# Side-chain swaps in a minibinder for the head-to-tail adaptor

A lone phenylalanine stands out among the arginines and leucines of this site on the head-to-tail adaptor, the target of a 69-residue helical minibinder. All structures and binding outcomes here are computer predictions, not measurements.

Target sequence: MAELTPADVEQYTRKRLDKTDAETARLLAVGLSAVRQFCGWHVSPVKESHEVELDGPGGRLLALPTLKLIALTEVTEDGKALDVSTLYVSKRGLVRKKNGGFWSPHYGAITVTMNHGVEDADAFNAAVLSFIDRLSKAPTGGDPIAVGPFRWAEQKTVSRSAFSATELSILEQYRLESPA

Starting binder: DWFLEAAYPLFEANPDSPHARRAALMTDRAERRYRRSGRSGRAYRRLVREVAAIVRRFLPLLPEDAARQ

Co-folded model of the target and the binder:
């Protein structure tokens, strides 16, 4: 779990938020969860032996939910274990078969076990802490979903408008669906 | 299949770039469209143009060590 701690929040806010206060821990948990939802993956720390079920893409490339793959240790396709040595595996989480073959198109067809995550995440952590600091001052009581314009049925996720320009410039680097 | 031999390795050589990941996925999508079209010579020429456009768009956005064009 947390690579960031309530002590980090306390230090960042120059003790305006107390590390022993349950509200500080709540803001950290909620803020980190919101940032991870925006990015589409956990980002940091490194997760080992993380098992994920994916829909089969039906093409040559399988995209894992990561931008920093350390090791792909197990792959199962349509219930059959694959020999990982038969796959090309990129650090950006793209996987294709060495024989040029296609992945299954079936829902839930792929299970992978991987080690992944950003080891040096100081920039990511700074953006998270900046966001938490602003959450702690927001009239919504630190609710990330309520930060932007609200239409309850229309906006259940954290939008770009929740973040400052500085935060966005950092967070977009870690976001799975970054525009180019 | 030059895109298997040139395009994917080009994008895969840039481990720190989300642009390379996106370009690889766009290339894969273009190839899927070609396969569904019945693989005519006209469809193949379209595929080549699409992949070339992807490379032109994304190659300048990749780290210099990976650039070859």
């Amino acid at each position: 779990m947390a690579e960031l701690t309530p002590a980090d929040v306390e230090q960042y806010t120059r003790k305006r938020l107390d590390k022993t206060d349950a509200e500080t821990a709540r803001l950290l948990a909620v803020g980190l969860s919101a940032v991870r939802q925006f990015c589409g993956w956990h980002v940091s720390p490194v997760k080992e032996s993380h098992e994920v079920e994916l829909d089969g893409p039906g093409g040559r490339l399988l995209a894992l939910p990561t931008l920093k793959l350390i090791a792909l240790t197990e792959v199962t396709e349509d219930g059959k274990a694959l020999d990982v040595s038969t796959l090309y595996v990129s650090k950006r989480g793209l996987v294709r078969k060495k024989n040029g073959g296609f992945w299954s198109p079936h829902y839930g067809a792929i299970t992978v076990t991987m080690n992944h995550g950003v080891e040096d995440a100081d920039a990511f952590n700074a953006a998270v802490l900046s966001f938490i600091d602003r959450l702690s001052k927001a009239p919504t009581g630190g609710d990330p979903i309520a930060v932007g314009p609200f239409r309850w049925a229309e906006q259940k996720t954290v939008s770009r408008s929740a973040f400052s320009a500085t935060e966005l410039s950092i967070l977009e680097q870690y976001r799975l669906e970054s525009p180019a | 299949d030059w895109f298997l031999e040139a395009a994917y390795p080009l994008f895969e050589a840039n481990p720190d770039s989300p642009h390379a990941r996106r370009a690889a996925l766009m290339t894969d999508r273009a190839e899927r469209r070609y396969r569904r079209s019945g693989r005519s010579g006209r469809a193949y020429r379209r595929l080549v143009r699409e992949v070339a456009a992807i490379v032109r768009r994304f190659l300048p956005l990749l780290p210099e060590d990976a650039a070859r064009q």

Each mutant is built from, and compared with, the working design, meaning the best so far.

## Mutant 1

Would E12->A + R57->F be a step backward for this binder?

Prediction: Yes, binding worsens. Alanine cannot keep the salt bridge from E12, in binder helix 1, to target R96, while R57 in helix 3 has no lasting contact to lose. The mutant cannot be placed reliably, and neither swap can be blamed alone.

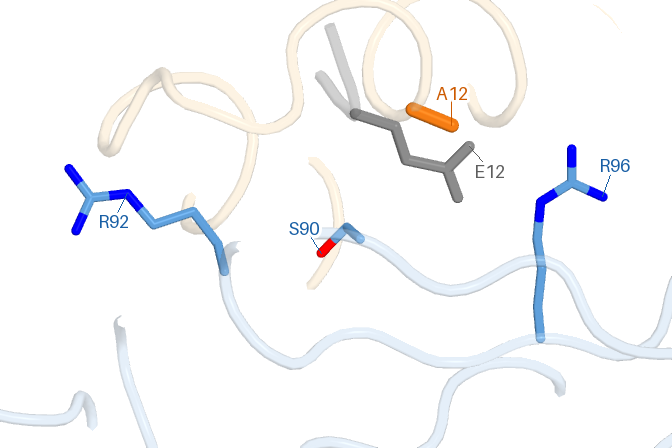
E12->A near target S90, R92 and R96, with the old side chain gray, the new orange and the target blue. Each close-up shows one of several predicted models, with close polar atoms joined by dashes; the discussion ignores those that don't recur across predictions.

## Mutant 2

Is Y8->W harmful or helpful?

Prediction: Neither, apparently. The helix 1 tyrosine rests against target R60, L61 and R96. Tryptophan keeps L61 and R96, so a larger ring seems to add nothing.

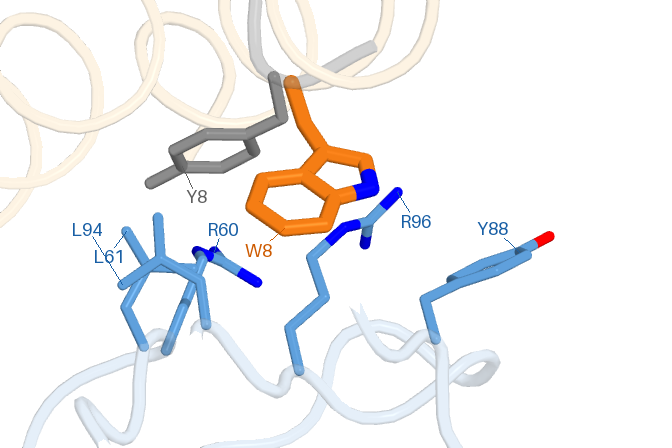
Y8->W among target R60, L61 and R96.

## Mutant 3

Does Y8->A improve recognition of the target?

Prediction: No, recognition is essentially unaffected. Alanine gives up the ring's contacts, while binder L25 picks up target E177. The ring appears dispensable here.

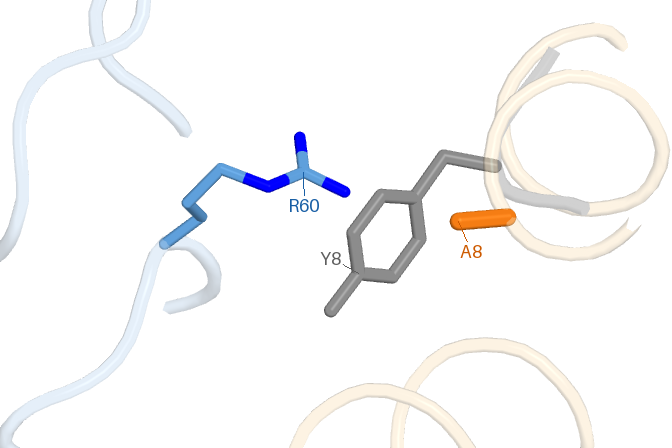
Y8->A beside target R60, with the old binder overlaid on the new pose.

## Mutant 4

May I ask whether E12->Q + S17->A is bad news for binding?

Prediction: Neither good nor bad. Neutral glutamine drops the salt bridge to target R96, suggesting this design can manage without it. Binder loop position 17 only grazes target R92 either way.

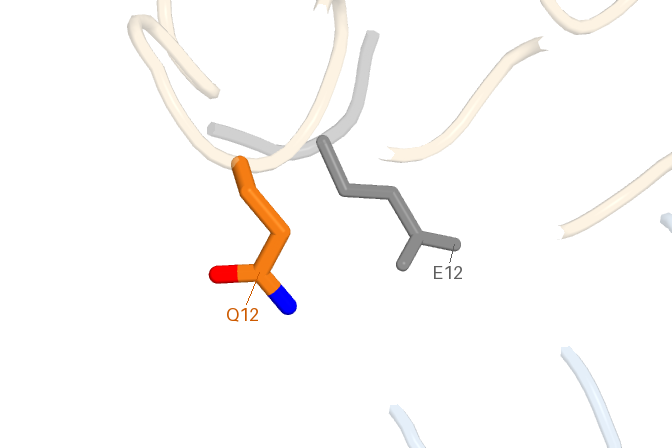
E12->Q, with the old binder overlaid on the new pose and no target residue near enough to draw.

## Mutant 5

Would D16->N + S17->F set this binder back?

Prediction: No, it is more like standing still. Both binder loop residues originally brush target R92. Asparagine loses touch, while phenylalanine lies against target L67 and R92. Binder R21 stops packing against R92, so one contact may simply replace another.

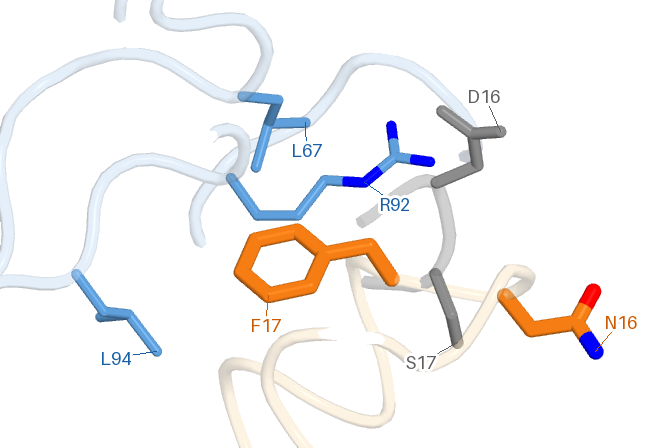
D16->N + S17->F near target L67, R92 and L94.

## Mutant 6

Does E12->R + P15->V hurt or help?

Prediction: Neither, it seems. The new arginine meets target Y88 but faces a like charge in its former partner, R96. In the binder loop, valine trades proline's packing against target K91 for a glancing touch of R92. Binder R21 gains a hydrogen bond to the target T66 backbone, and these effects may cancel.

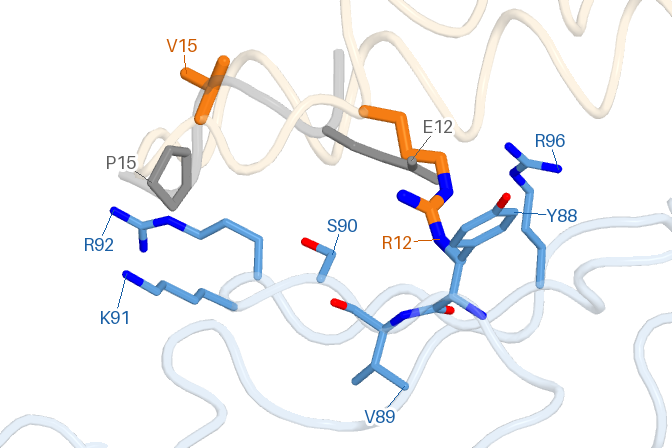
E12->R + P15->V near target Y88, K91, R92 and R96.

## Mutant 7

Does R22->F + E31->R confer better recognition?

Prediction: No, recognition worsens, and no dependable pose emerges. In binder helix 2, R22 has no stable partner, but E31 packs against target R60 and forms a salt bridge with it. Reversing that charge is the likelier cause, though the swaps come together.

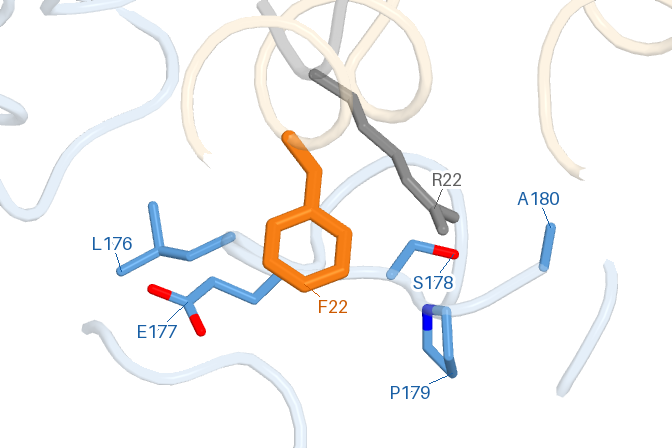
R22->F near target L176 through A180.

## Mutant 8

Is E31->N bad news for binding?

Prediction: Yes, very bad news. Asparagine is shorter and uncharged, so it cannot form the salt bridge to target R60, and the binder's placement becomes uncertain. Both replacements of binder E31 suggest that an acid is needed here.

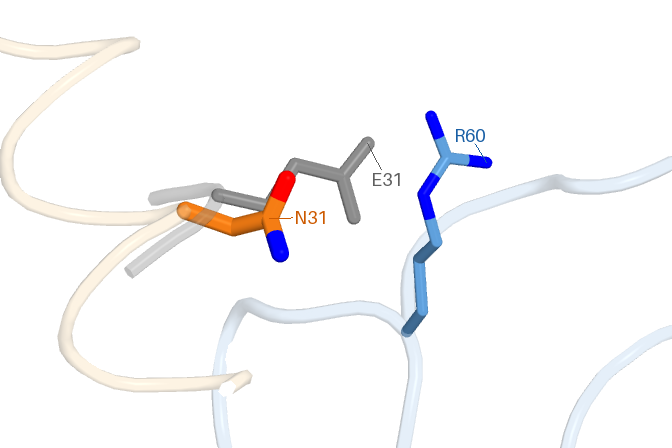
E31->N beside target R60, with the mutant overlaid on the earlier pose.

## Mutant 9

Would R21->K + A24->G be a step backward?

Prediction: Yes, binding worsens greatly, with no trustworthy pose. In binder helix 2, R21 lies against target L67, R92 and L94 and hydrogen-bonds to the R92 backbone, while A24 skims target L61 and L94. Lysine lacks arginine's broad hydrogen-bonding head, and glycine can loosen a helix. Either could be responsible.

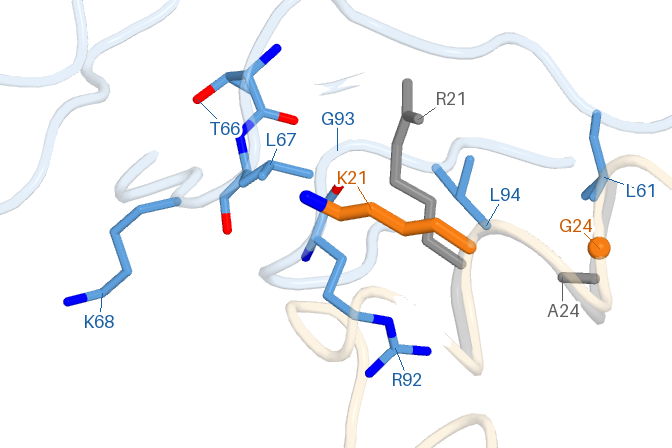
R21->K + A24->G, overlaid on the earlier pose, near target L61, L67, R92 and L94.

## Mutant 10

Is D28->S harmful or helpful?

Prediction: Helpful, apparently. This helix 2 serine keeps aspartate's packing against target L61 and its hydrogen bond to the R60 backbone, and adds one to the L61 backbone. Binder E31 also reaches target F102 and the R60 backbone. A small, neutral side chain may let the helix settle closer. This becomes the working design.

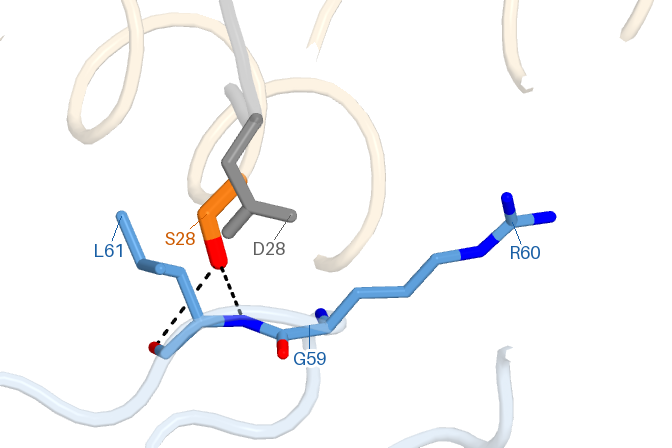
D28->S beside target G59, R60 and L61.

## Mutant 11

Does A6->P + S28->D improve recognition?

Prediction: No, recognition declines. Restoring aspartate loses the hydrogen bond to the target L61 backbone, along with binder E31's new contacts. That fits the previous result, although proline at binder position 6, which stays off the target, might also disturb helix 1.

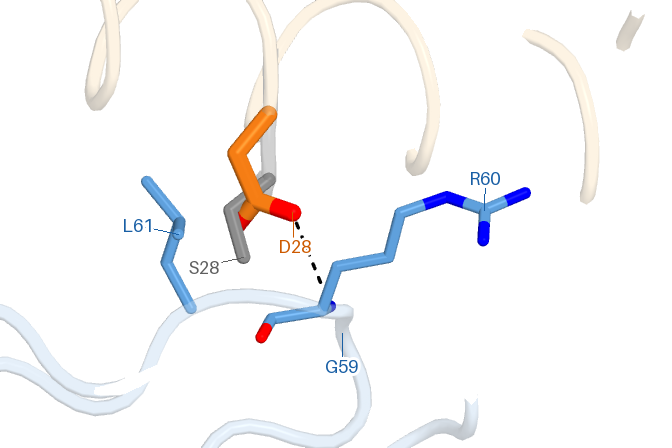
S28->D beside target G59, R60 and L61.

## Mutant 12

Might P9->S + P15->D be bad news for binding?

Prediction: No, it is very good news. Where binder P15 only brushes target R92, aspartate packs against target S90 and K91 and hydrogen-bonds to the K91 backbone. Binder position 9, in helix 1, still just grazes target R96, which gains a salt bridge from binder E5. An acid plausibly suits this basic patch, but neither swap is tested alone. Both enter the working design.

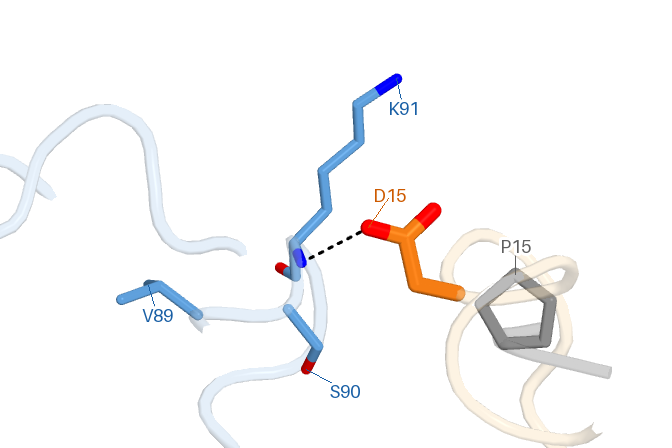
P15->D beside target V89, S90 and K91.

## Mutant 13

Would E12->L + S17->T be a setback?

Prediction: Yes, binding weakens. Leucine touches target Y88 and S90 but cannot pair with R96, and threonine, like serine, hardly reaches target R92. Binder L25 also leaves target L94. Earlier mutants tolerate losing the salt bridge, so that loss may not be the whole explanation.

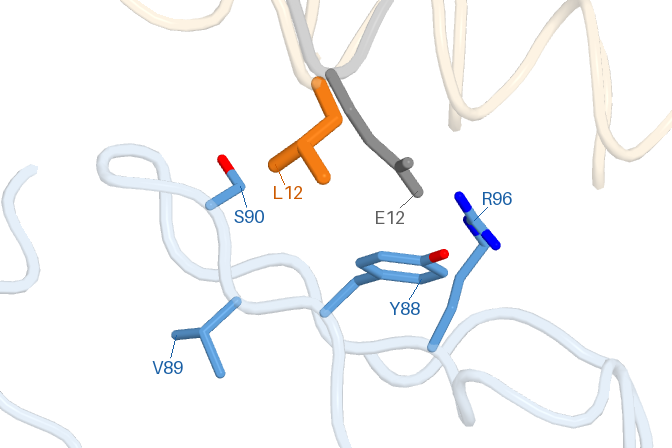
E12->L near target Y88, S90 and R96.

## Mutant 14

Does A20->M + P63->L harm or help?

Prediction: It apparently helps. In helix 2, methionine reaches target R92 and L94, where alanine makes no lasting contact. Binder D15 and R21 also gain hydrogen bonds. Position 63, in helix 3, stays off the target, making methionine's nonpolar packing the likelier but unproven cause. Both swaps are carried forward.

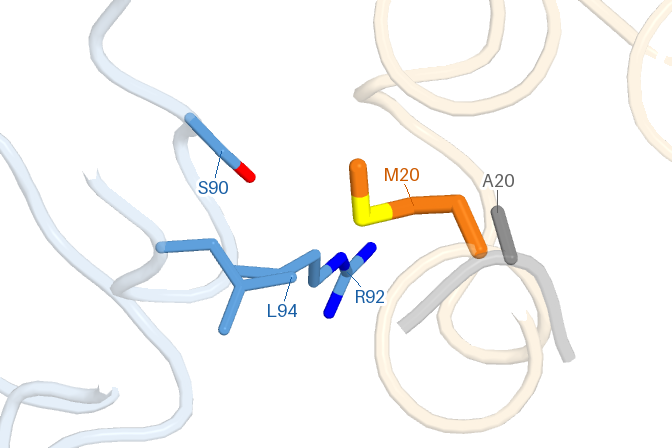
A20->M near target S90, R92 and L94.

## Mutant 15

Does D1->W + P18->Y confer improved recognition?

Prediction: No, recognition stays about level. The binder's first residue only skims target R60 either way. In helix 2, tyrosine keeps proline's packing against target R92, hydrogen-bonds to it and reaches L67. Binder D15 and D16 lose hydrogen bonds, perhaps offsetting the gain.

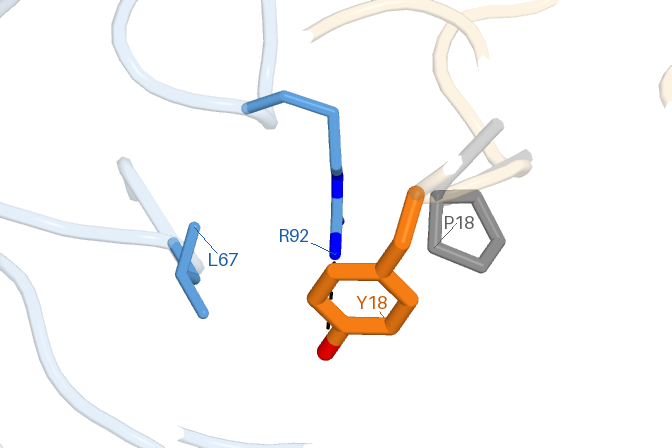
P18->Y beside target L67 and R92.

## Mutant 16

May I ask whether M20->S + S28->Y is bad news?

Prediction: Neither good nor bad. Serine gives up methionine's packing against target R92 and L94. Tyrosine keeps target L61, adds G59 and hydrogen-bonds to the P57 backbone. The swaps may compensate for each other, and binder position 28 evidently need not be small.

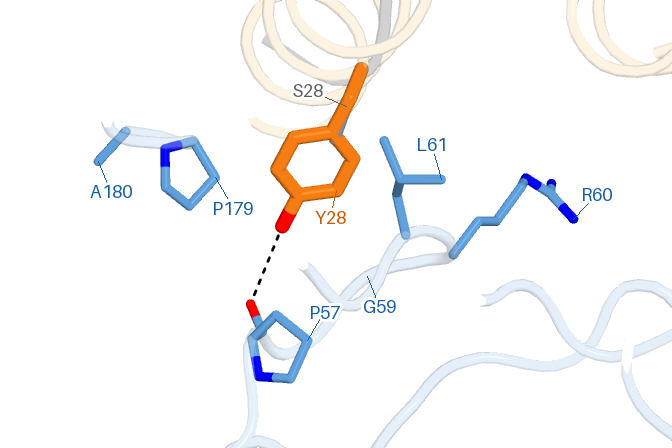
S28->Y near target P57, G59 and L61.

## Mutant 17

Would E5->P + Y8->E be a step backward?

Prediction: Yes, a large one. Proline removes binder E5's salt bridge to target R96 and may distort helix 1. The new glutamate pairs with target R60 but gives up tyrosine's packing against R96. Since Y8->A is tolerated in the starting design, suspicion falls on proline, without clearing glutamate.

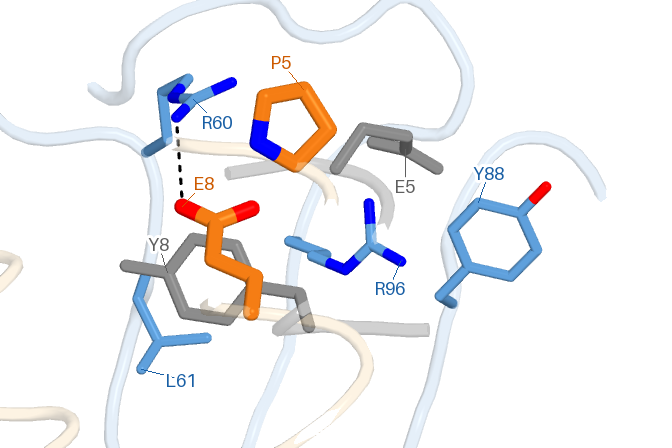
E5->P + Y8->E near target R60, L61, Y88 and R96.

## What does this target want from a binder?

The best design is mutant 14, carrying P9->S + P15->D + A20->M + D28->S + P63->L. Its predicted binding is far better than the starting binder's, and its interface is modelled with confidence.

Final binder: DWFLEAAYSLFEANDDSPHMRRAALMTSRAERRYRRSGRSGRAYRRLVREVAAIVRRFLPLLLEDAARQ

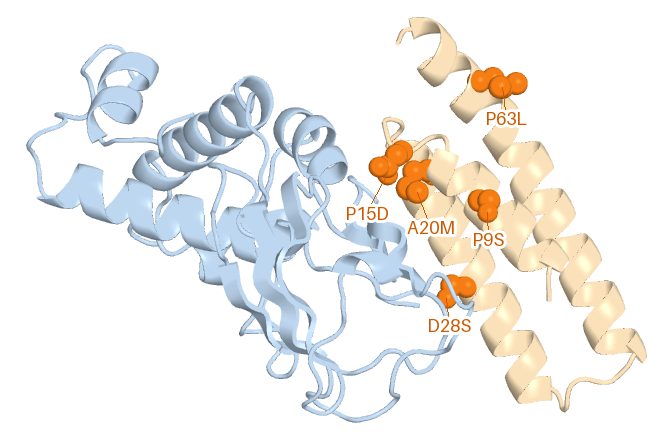
The final complex, with the target pale blue, the binder pale orange and side chains that differ from the start as orange spheres.

The predictions favor acids facing the target's basic residues. The clearest case is binder E31 against target R60. Binder E5 and E12 pair with target R96, though E12 is sometimes replaceable, and the binder's D15 and D16 engage target S90 through R92.

Along binder helix 2, they favor keeping R21, which hydrogen-bonds to the target backbone and pairs with target E177, together with its neighbor A24. Serine is preferred over aspartate at position 28, and a long nonpolar side chain at 20 probably helps cover target R92 and L94.

They disfavor removing the charge at binder position 31 and, less certainly, introducing proline or glycine into the contacting helices. New aromatic rings at binder positions 8, 17 and 18 bring no predicted net gain in the mutants tried.